Researcher: The target is an archaeal Sm domain-containing protein, and the site is mostly strands and loops. The binder is an antibody Fv, numbered sequentially along each chain.

Target: MMRTGFTTEVNRLIGKKVTVFTQSGEEFSGILASLDIDTFSVILNDVELKDGKKIPKMILNGSNVKRMELRKAVVDLRRLAERIERVFPKMVQYNDEAGVIIVMNRIRVTENGVIEGSGLAAEKVSEIYNEFIKETLEEA

Starting design: VH: QITLKESGPTLVKPTQTLTLTCTFSGFSLSTAGFQVSWIRQPPGKALEWLASIYGDDVKFYNPSLKSRLTVTKDTSKNQVVLTMTNMDPVDTATYYCARNDDAGLDYWGQGTLVTVSS VL: DIQMTQSPSSLSTSVGDRVTITCRASQDIVNLLAWYQQKPGKAPKLLIYDADNLQSGVASRFSGSGSGTDFTFTISSLQPEDVATYFCQQDLRIQTTFGQGTKLEIK

Predicted complex (target, then binder):
């Protein structure tokens, strides 16, 4: 019986961006809000359709769910650094080899977001990161 | 007690490669927010930053010297090593290693004078 | 490159006098500026960080102020042991740069 391991892995996906593929060949991307283990029914938040229409919450019947994939943004850190520099002019340094952006010699940003730093500047950098990630996923 | 100490040759000939070791104690580079920096000071002149290295091996170099500089670390030995290629008499200076935290360069080694001459 | 310009380049004054040294950055560095004291043949010593914070163990006669591009370092009452070169450093960028220094002497 592997249900406790399965439940653990599903819980790790809650709150993350996923793509659900349906038996009818549709694809829906959104934030995984819930998954019913018994039926495999799925609740997605903030779904964006191909025509740009946005659905705040979508419930998918488990019988129609074929598979679900975790979406991972390919983060263009150079573009992100340029975006941050528009707000923090001449205060941003990008180390391409290490995959890190330094802001004001205090704030460190990687593909995973702000990993060091605090205060109002760090909050603003995190906002820029989150918007950049959202745009990156929409372009894919 | 936090200390840093530079070691290496005090005299090199033009075109040779300089290798300096910074040995430190009382802190670890594995602690977030710390970095070790190399700074030099030609006699009677201003300090010049050369390179910095973080505990997660992130490195930065002075752009005007980047092709000549390499910084590495051995966290288990509390050592940082600077290598500078193609030395020239204008590189004659006192070389320091220092700890950089969020406040600045709060602890410095005593420095080592490196003279580059024939 | 952020250029740091100090004024004056040298200063000769009397014990007990108030000493003022200025530092100007070529761009806005917020408050990310440090002041150092360096005595002949010795490594620099950090006195002030983030423009106006006194480093632990540093005498209270030392102080700093300023933000943006213009910064001031002050010794409220000069002591004989304060004979040294003082310099500022911008800590906004990893490519940190230093002022050329102000040599302080006693008349």

How do they meet?

Modeller: Light CDR-L3 lies against target K90, M91, Q93, I102 and M104 through R106. Heavy CDR-H2 covers target N95, A98, V100, I102 and R108. All structures and binding effects here are computed predictions, not laboratory measurements. Each design is compared with its parent, the best design up to that point.

Researcher: Does light I94Q weaken or strengthen the binder's grip?

Modeller: It greatly weakens the predicted grip. The isoleucine rests against target Q93 and I102, and its backbone hydrogen-bonds to that glutamine. The variant cannot be placed reliably, so a poor fit for the long, unbranched amide is only an inference.

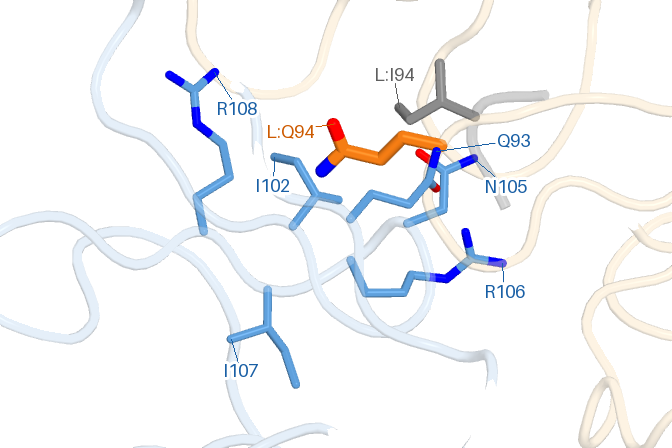
Light I94Q laid onto the parent's pose, with the old side chain gray, the new one orange, and target residues including Q93, I102 and N105 blue. Here and below, any dashes link polar atoms that lie close in one sampled model; a bond that most other predictions lack is treated as absent in the text.

Researcher: Tell me if heavy V58M compromises binding.

Modeller: Yes, predicted binding suffers. Valine fits against target A98 and V100, a small hydrophobic patch. Methionine may be too long for it, though the variant's geometry is too uncertain to say.

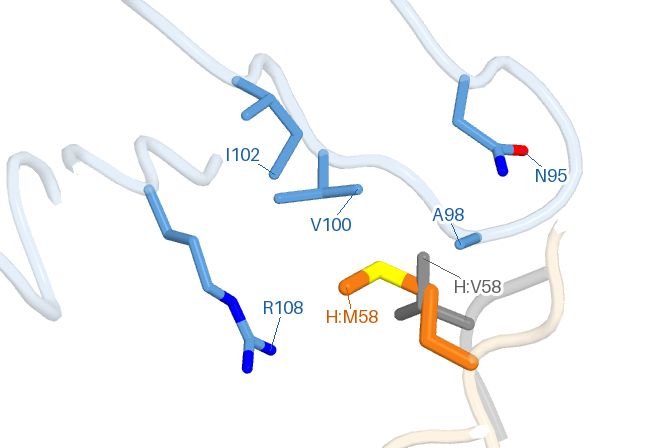
Heavy V58M with target A98, V100 and I102.

Researcher: Does heavy F60W do anything to binding at all?

Modeller: Yes, it strengthens predicted binding. Phenylalanine touches target N95 and I102; tryptophan keeps both and reaches target Q93 too. The larger ring probably covers the strand surface more fully. This design becomes the parent.

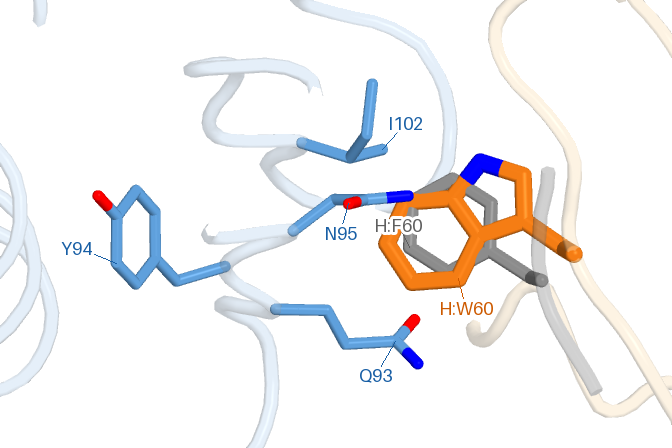
Heavy F60W with target Q93, Y94, N95 and I102.

Researcher: Would you expect light R93L to loosen the hold?

Modeller: No, the modelled hold tightens. Arginine hydrogen-bonds to the backbone of target K90 and leans on target Q93. Leucine keeps the latter contact and adds target M91, while light Q27 takes over the bond to target K90. Nonpolar packing against methionine plausibly helps, and the change is kept.

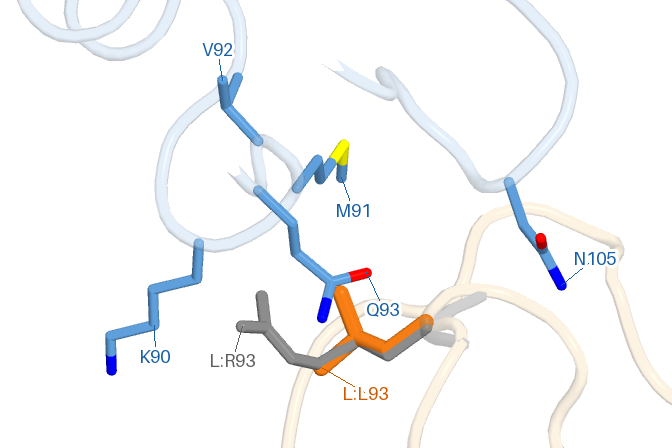
Light R93L with target K90, M91 and Q93.

Researcher: Pick the word for binding with light Q95N: stronger or weaker?

Modeller: Stronger, as computed. Both amides hydrogen-bond to target Q93, but the shorter one may do so with less flexibility to lose. Meanwhile heavy W60 gains target Y94 and heavy V58 loses target V100, so the cause is uncertain. The change carries forward.

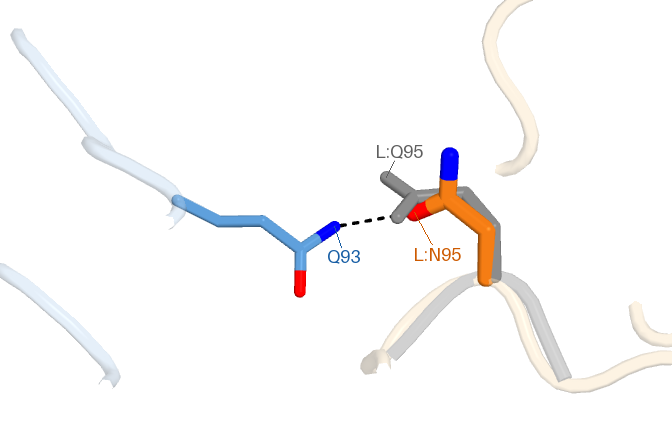
Light Q95N with target Q93.

Researcher: Does light I94T weaken or strengthen the grip?

Modeller: Neither; the predicted grip is essentially unchanged. Threonine, branched like isoleucine, keeps the backbone bond and the packing with target Q93 and I102. It adds a hydrogen bond to target Q93, but contact with target N105 goes, and heavy W60 leaves target Y94. These effects may cancel, and the parent stays.

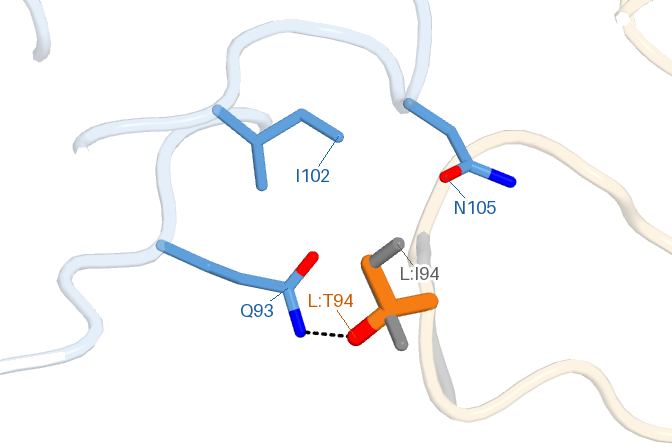
Light I94T with target Q93, I102 and N105.

Researcher: Tell me if light L32T compromises binding.

Modeller: No, predicted binding is about the same. This CDR-L1 position trades contact with target M104 for target R106, suggesting that its contact with the methionine is replaceable. The parent keeps leucine.

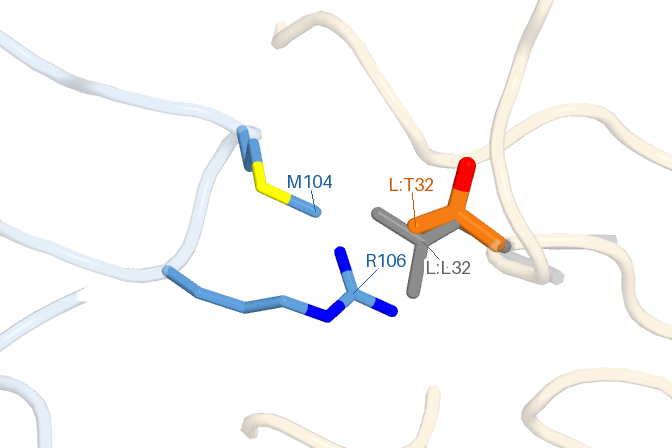
Light L32T with target M104 and R106.

Researcher: Does light L92F affect binding at all?

Modeller: Yes, it sharply weakens predicted binding. Like leucine, phenylalanine touches target M91 and M104 and pairs backbones with target N105. However, light Q27 loses target K90 and light V30 loses target M91, although light L32 gains target R106. The bulky ring may displace neighbouring CDR-L1.

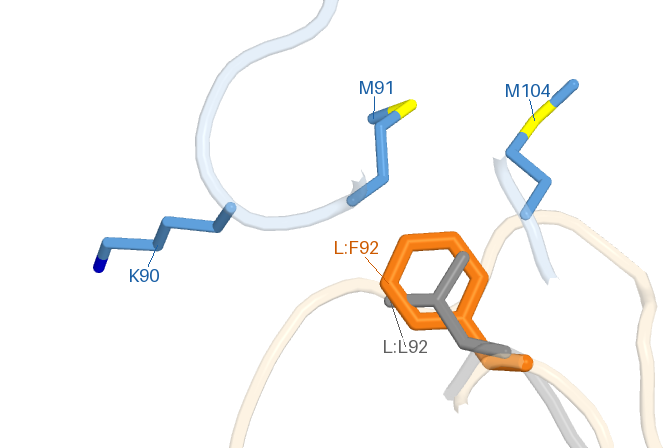
Light L92F with target K90, M91 and M104.

Researcher: Would you expect heavy W60H to loosen the hold?

Modeller: Yes, the modelled hold loosens. Tryptophan spans target Q93, Y94, N95 and I102, whereas histidine reaches only target N95. Light I94 also loses target N105. Histidine's new hydrogen bond to target N95 apparently cannot replace a broad aromatic face.

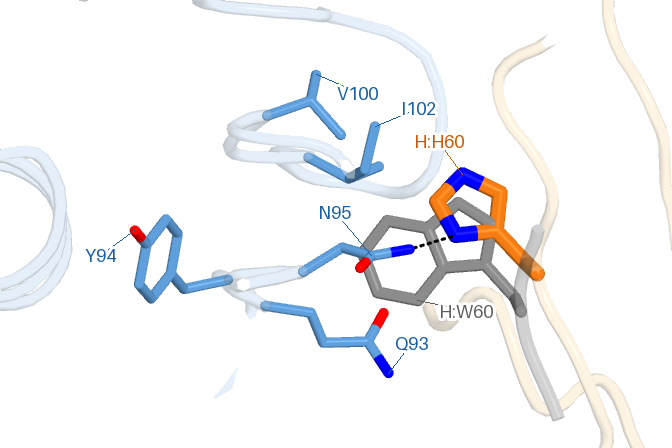
Heavy W60H with target Q93, Y94, N95 and I102.

Researcher: Stronger or weaker for light L92V?

Modeller: Stronger, in the prediction. Valine retains target M91 and the backbone pairing with target N105 but gives up target M104, and light I94 stops packing against target Q93. Those losses don't explain the gain, though a compact branched residue may suit the paired backbone. This is the new parent.

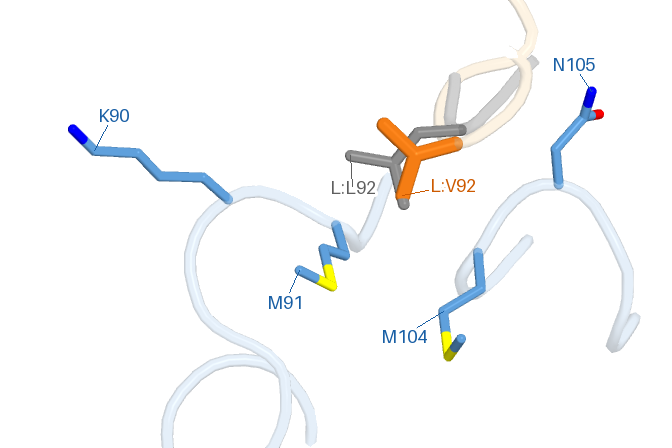
Light L92V with target M91, M104 and N105.

Researcher: Which way does light I94S move the grip?

Modeller: It is predicted to be far weaker. Serine keeps isoleucine's backbone bond to target Q93 and adds hydrogen bonds to target Q93 and N105. Heavy Y54 and light V30 gain contacts too, while heavy W60 loses target Y94. The contacts hardly account for such a drop; perhaps isoleucine's branched bulk supports the loop's shape.

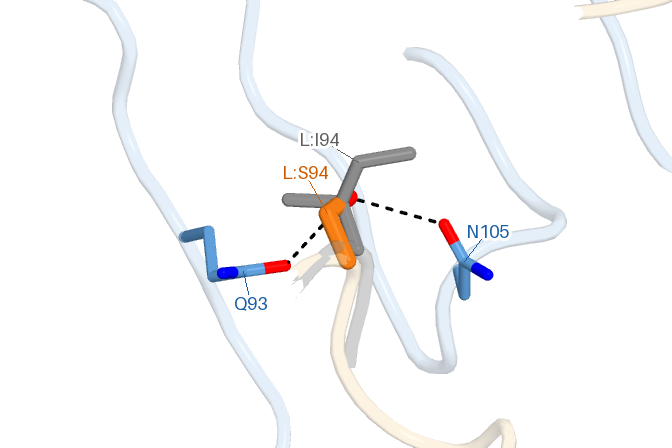
Light I94S with target Q93 and N105.

Researcher: Tell me if light L93S compromises binding.

Modeller: Yes, predicted binding suffers badly. Leucine's packing against target M91 and Q93 gives way to a hydrogen bond with the latter. Among other shifts, light V30 also loses target M91 and heavy Y54 loses target R108. Uncovering the hydrophobic methionine is a likely cost.

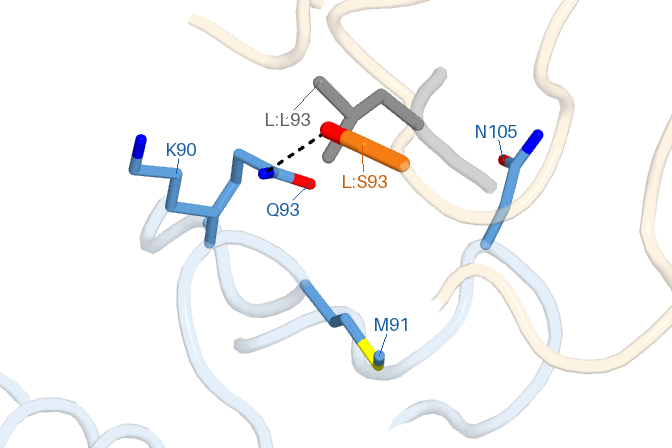
Light L93S with target K90, M91 and Q93.

Researcher: Does light I94L do anything to binding?

Modeller: Yes, it greatly weakens modelled binding. Leucine keeps the backbone bond to target Q93 and even adds contact with target I102 and N105, so the contacts offer no explanation. The two side chains are isomers, but leucine branches one carbon farther from the backbone. That suggests shape matters here beyond hydrophobicity.

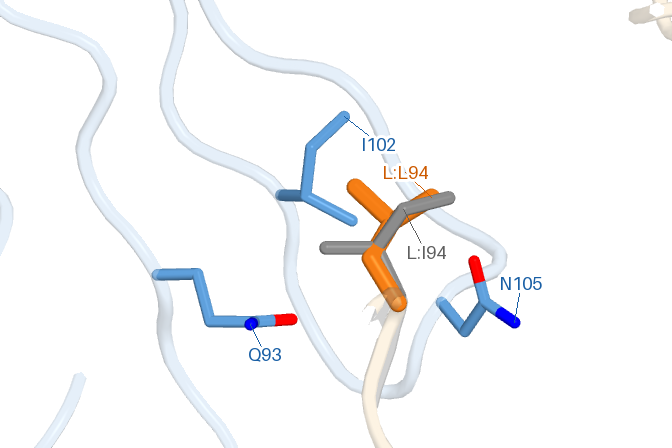
Light I94L with target Q93, I102 and N105.

Researcher: Would you expect heavy D102G to loosen the hold?

Modeller: No, the computed hold is about the same. This CDR-H3 residue hydrogen-bonds to target R106 through its backbone, as glycine also does, so the acidic side chain seems dispensable. The parent keeps aspartate.

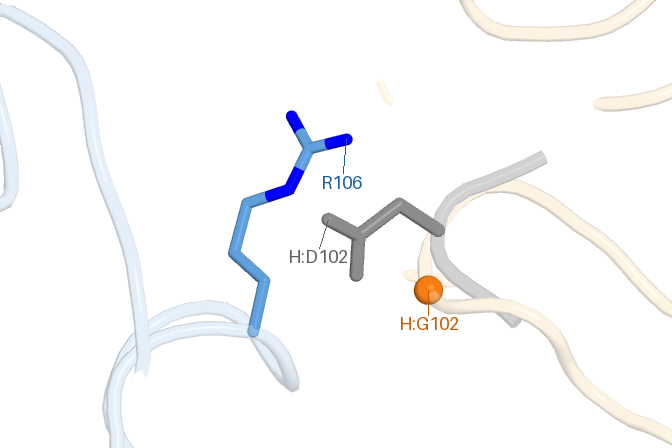
Heavy D102G with target R106.

Researcher: Pick the word for light D91Q: stronger or weaker?

Modeller: Weaker, as predicted. Aspartate forms a salt bridge with target R106 and a hydrogen bond with target N105. Neutral glutamine makes only a backbone bond to the latter. Light I94 gains target I102 and heavy W60 loses target Y94, but the missing charge pair is the likeliest cause.

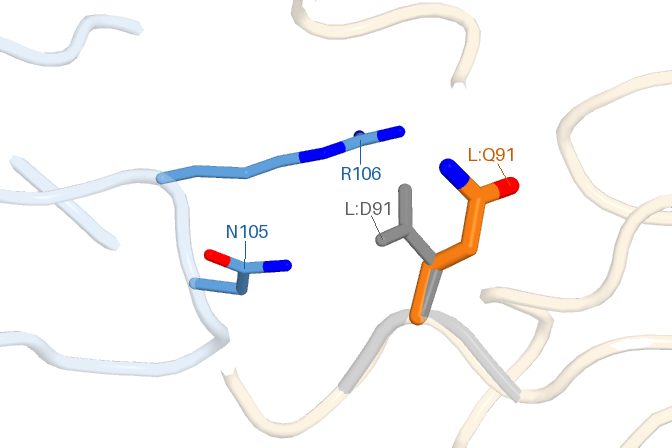
Light D91Q with target N105 and R106.

Researcher: Does heavy G33M weaken or strengthen the grip?

Modeller: It weakens the predicted grip. This CDR-H1 position only grazes target E116 with either residue. Elsewhere heavy Y54 loses target R108, while light V30 gains target M104 and light I94 gains target I102. The added bulk may disturb nearby loops without finding a useful contact of its own.

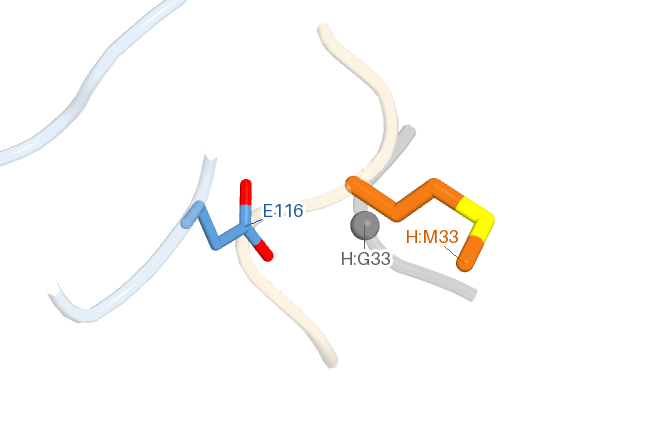
Heavy G33M with target E116.

Researcher: Tell me if light I94T compromises binding in the current parent.

Modeller: Yes, this time predicted binding is weaker. Threonine again keeps the backbone bond, adds a hydrogen bond to target Q93 and lies against target Q93 and I102, while heavy W60 again loses target Y94. The contacts don't explain the different outcome. The two parents differ only by light L92V, so tolerance for threonine may depend on that neighbour.

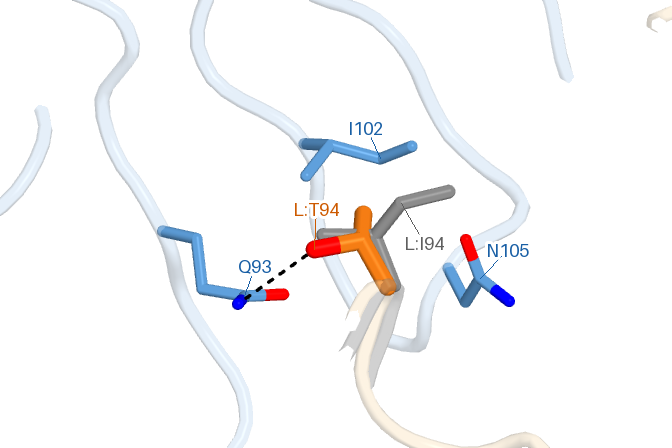
Light I94T with target Q93, I102 and N105.

Researcher: Which design is best overall?

Modeller: The one combining heavy F60W with light L92V, R93L and Q95N. It is predicted to bind far better than the start, and its interface is modelled with confidence.

Final design: VH: QITLKESGPTLVKPTQTLTLTCTFSGFSLSTAGFQVSWIRQPPGKALEWLASIYGDDVKWYNPSLKSRLTVTKDTSKNQVVLTMTNMDPVDTATYYCARNDDAGLDYWGQGTLVTVSS VL: DIQMTQSPSSLSTSVGDRVTITCRASQDIVNLLAWYQQKPGKAPKLLIYDADNLQSGVASRFSGSGSGTDFTFTISSLQPEDVATYFCQQDVLINTTFGQGTKLEIK

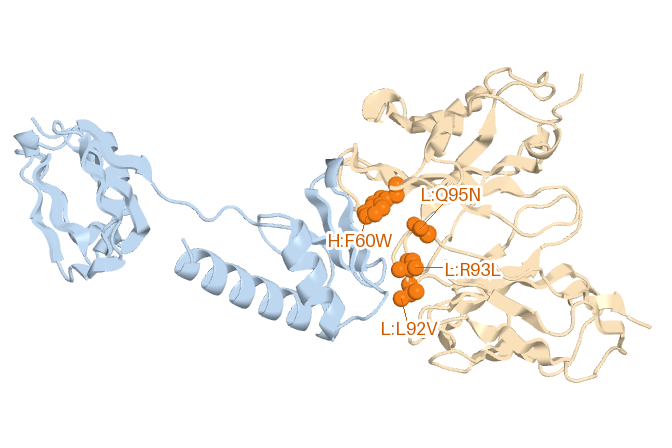
The whole final complex, with the target pale blue, the binder pale orange, and side chains that differ from the start as orange spheres.

Researcher: What does this target want from a binder?

Modeller: The predictions favor a closely fitted CDR-L3, supported by CDR-H2. On the light chain, that means an acid at 91 for target R106, a compact valine at 92 pairing backbones with target N105, a nonpolar leucine at 93 against target M91, isoleucine at 94, and a short amide at 95 for target Q93. On the heavy chain, they favor a broad tryptophan at 60 across target Q93 to N95 and I102, and valine at 58 beside target A98. Salt bridges from heavy D56 to target R108 and light D50 to target R106 are also present, though no change tests them. Light 32 and heavy 102 each tolerate the one substitute tried.

The predictions disfavor a bulky ring at light 92, methionine at heavy 33 or 58, losing the charge at light 91, and replacing light I94, especially with a residue lacking its branch next to the backbone. They also disfavor trading broad packing for a hydrogen bond at heavy 60 or light 93.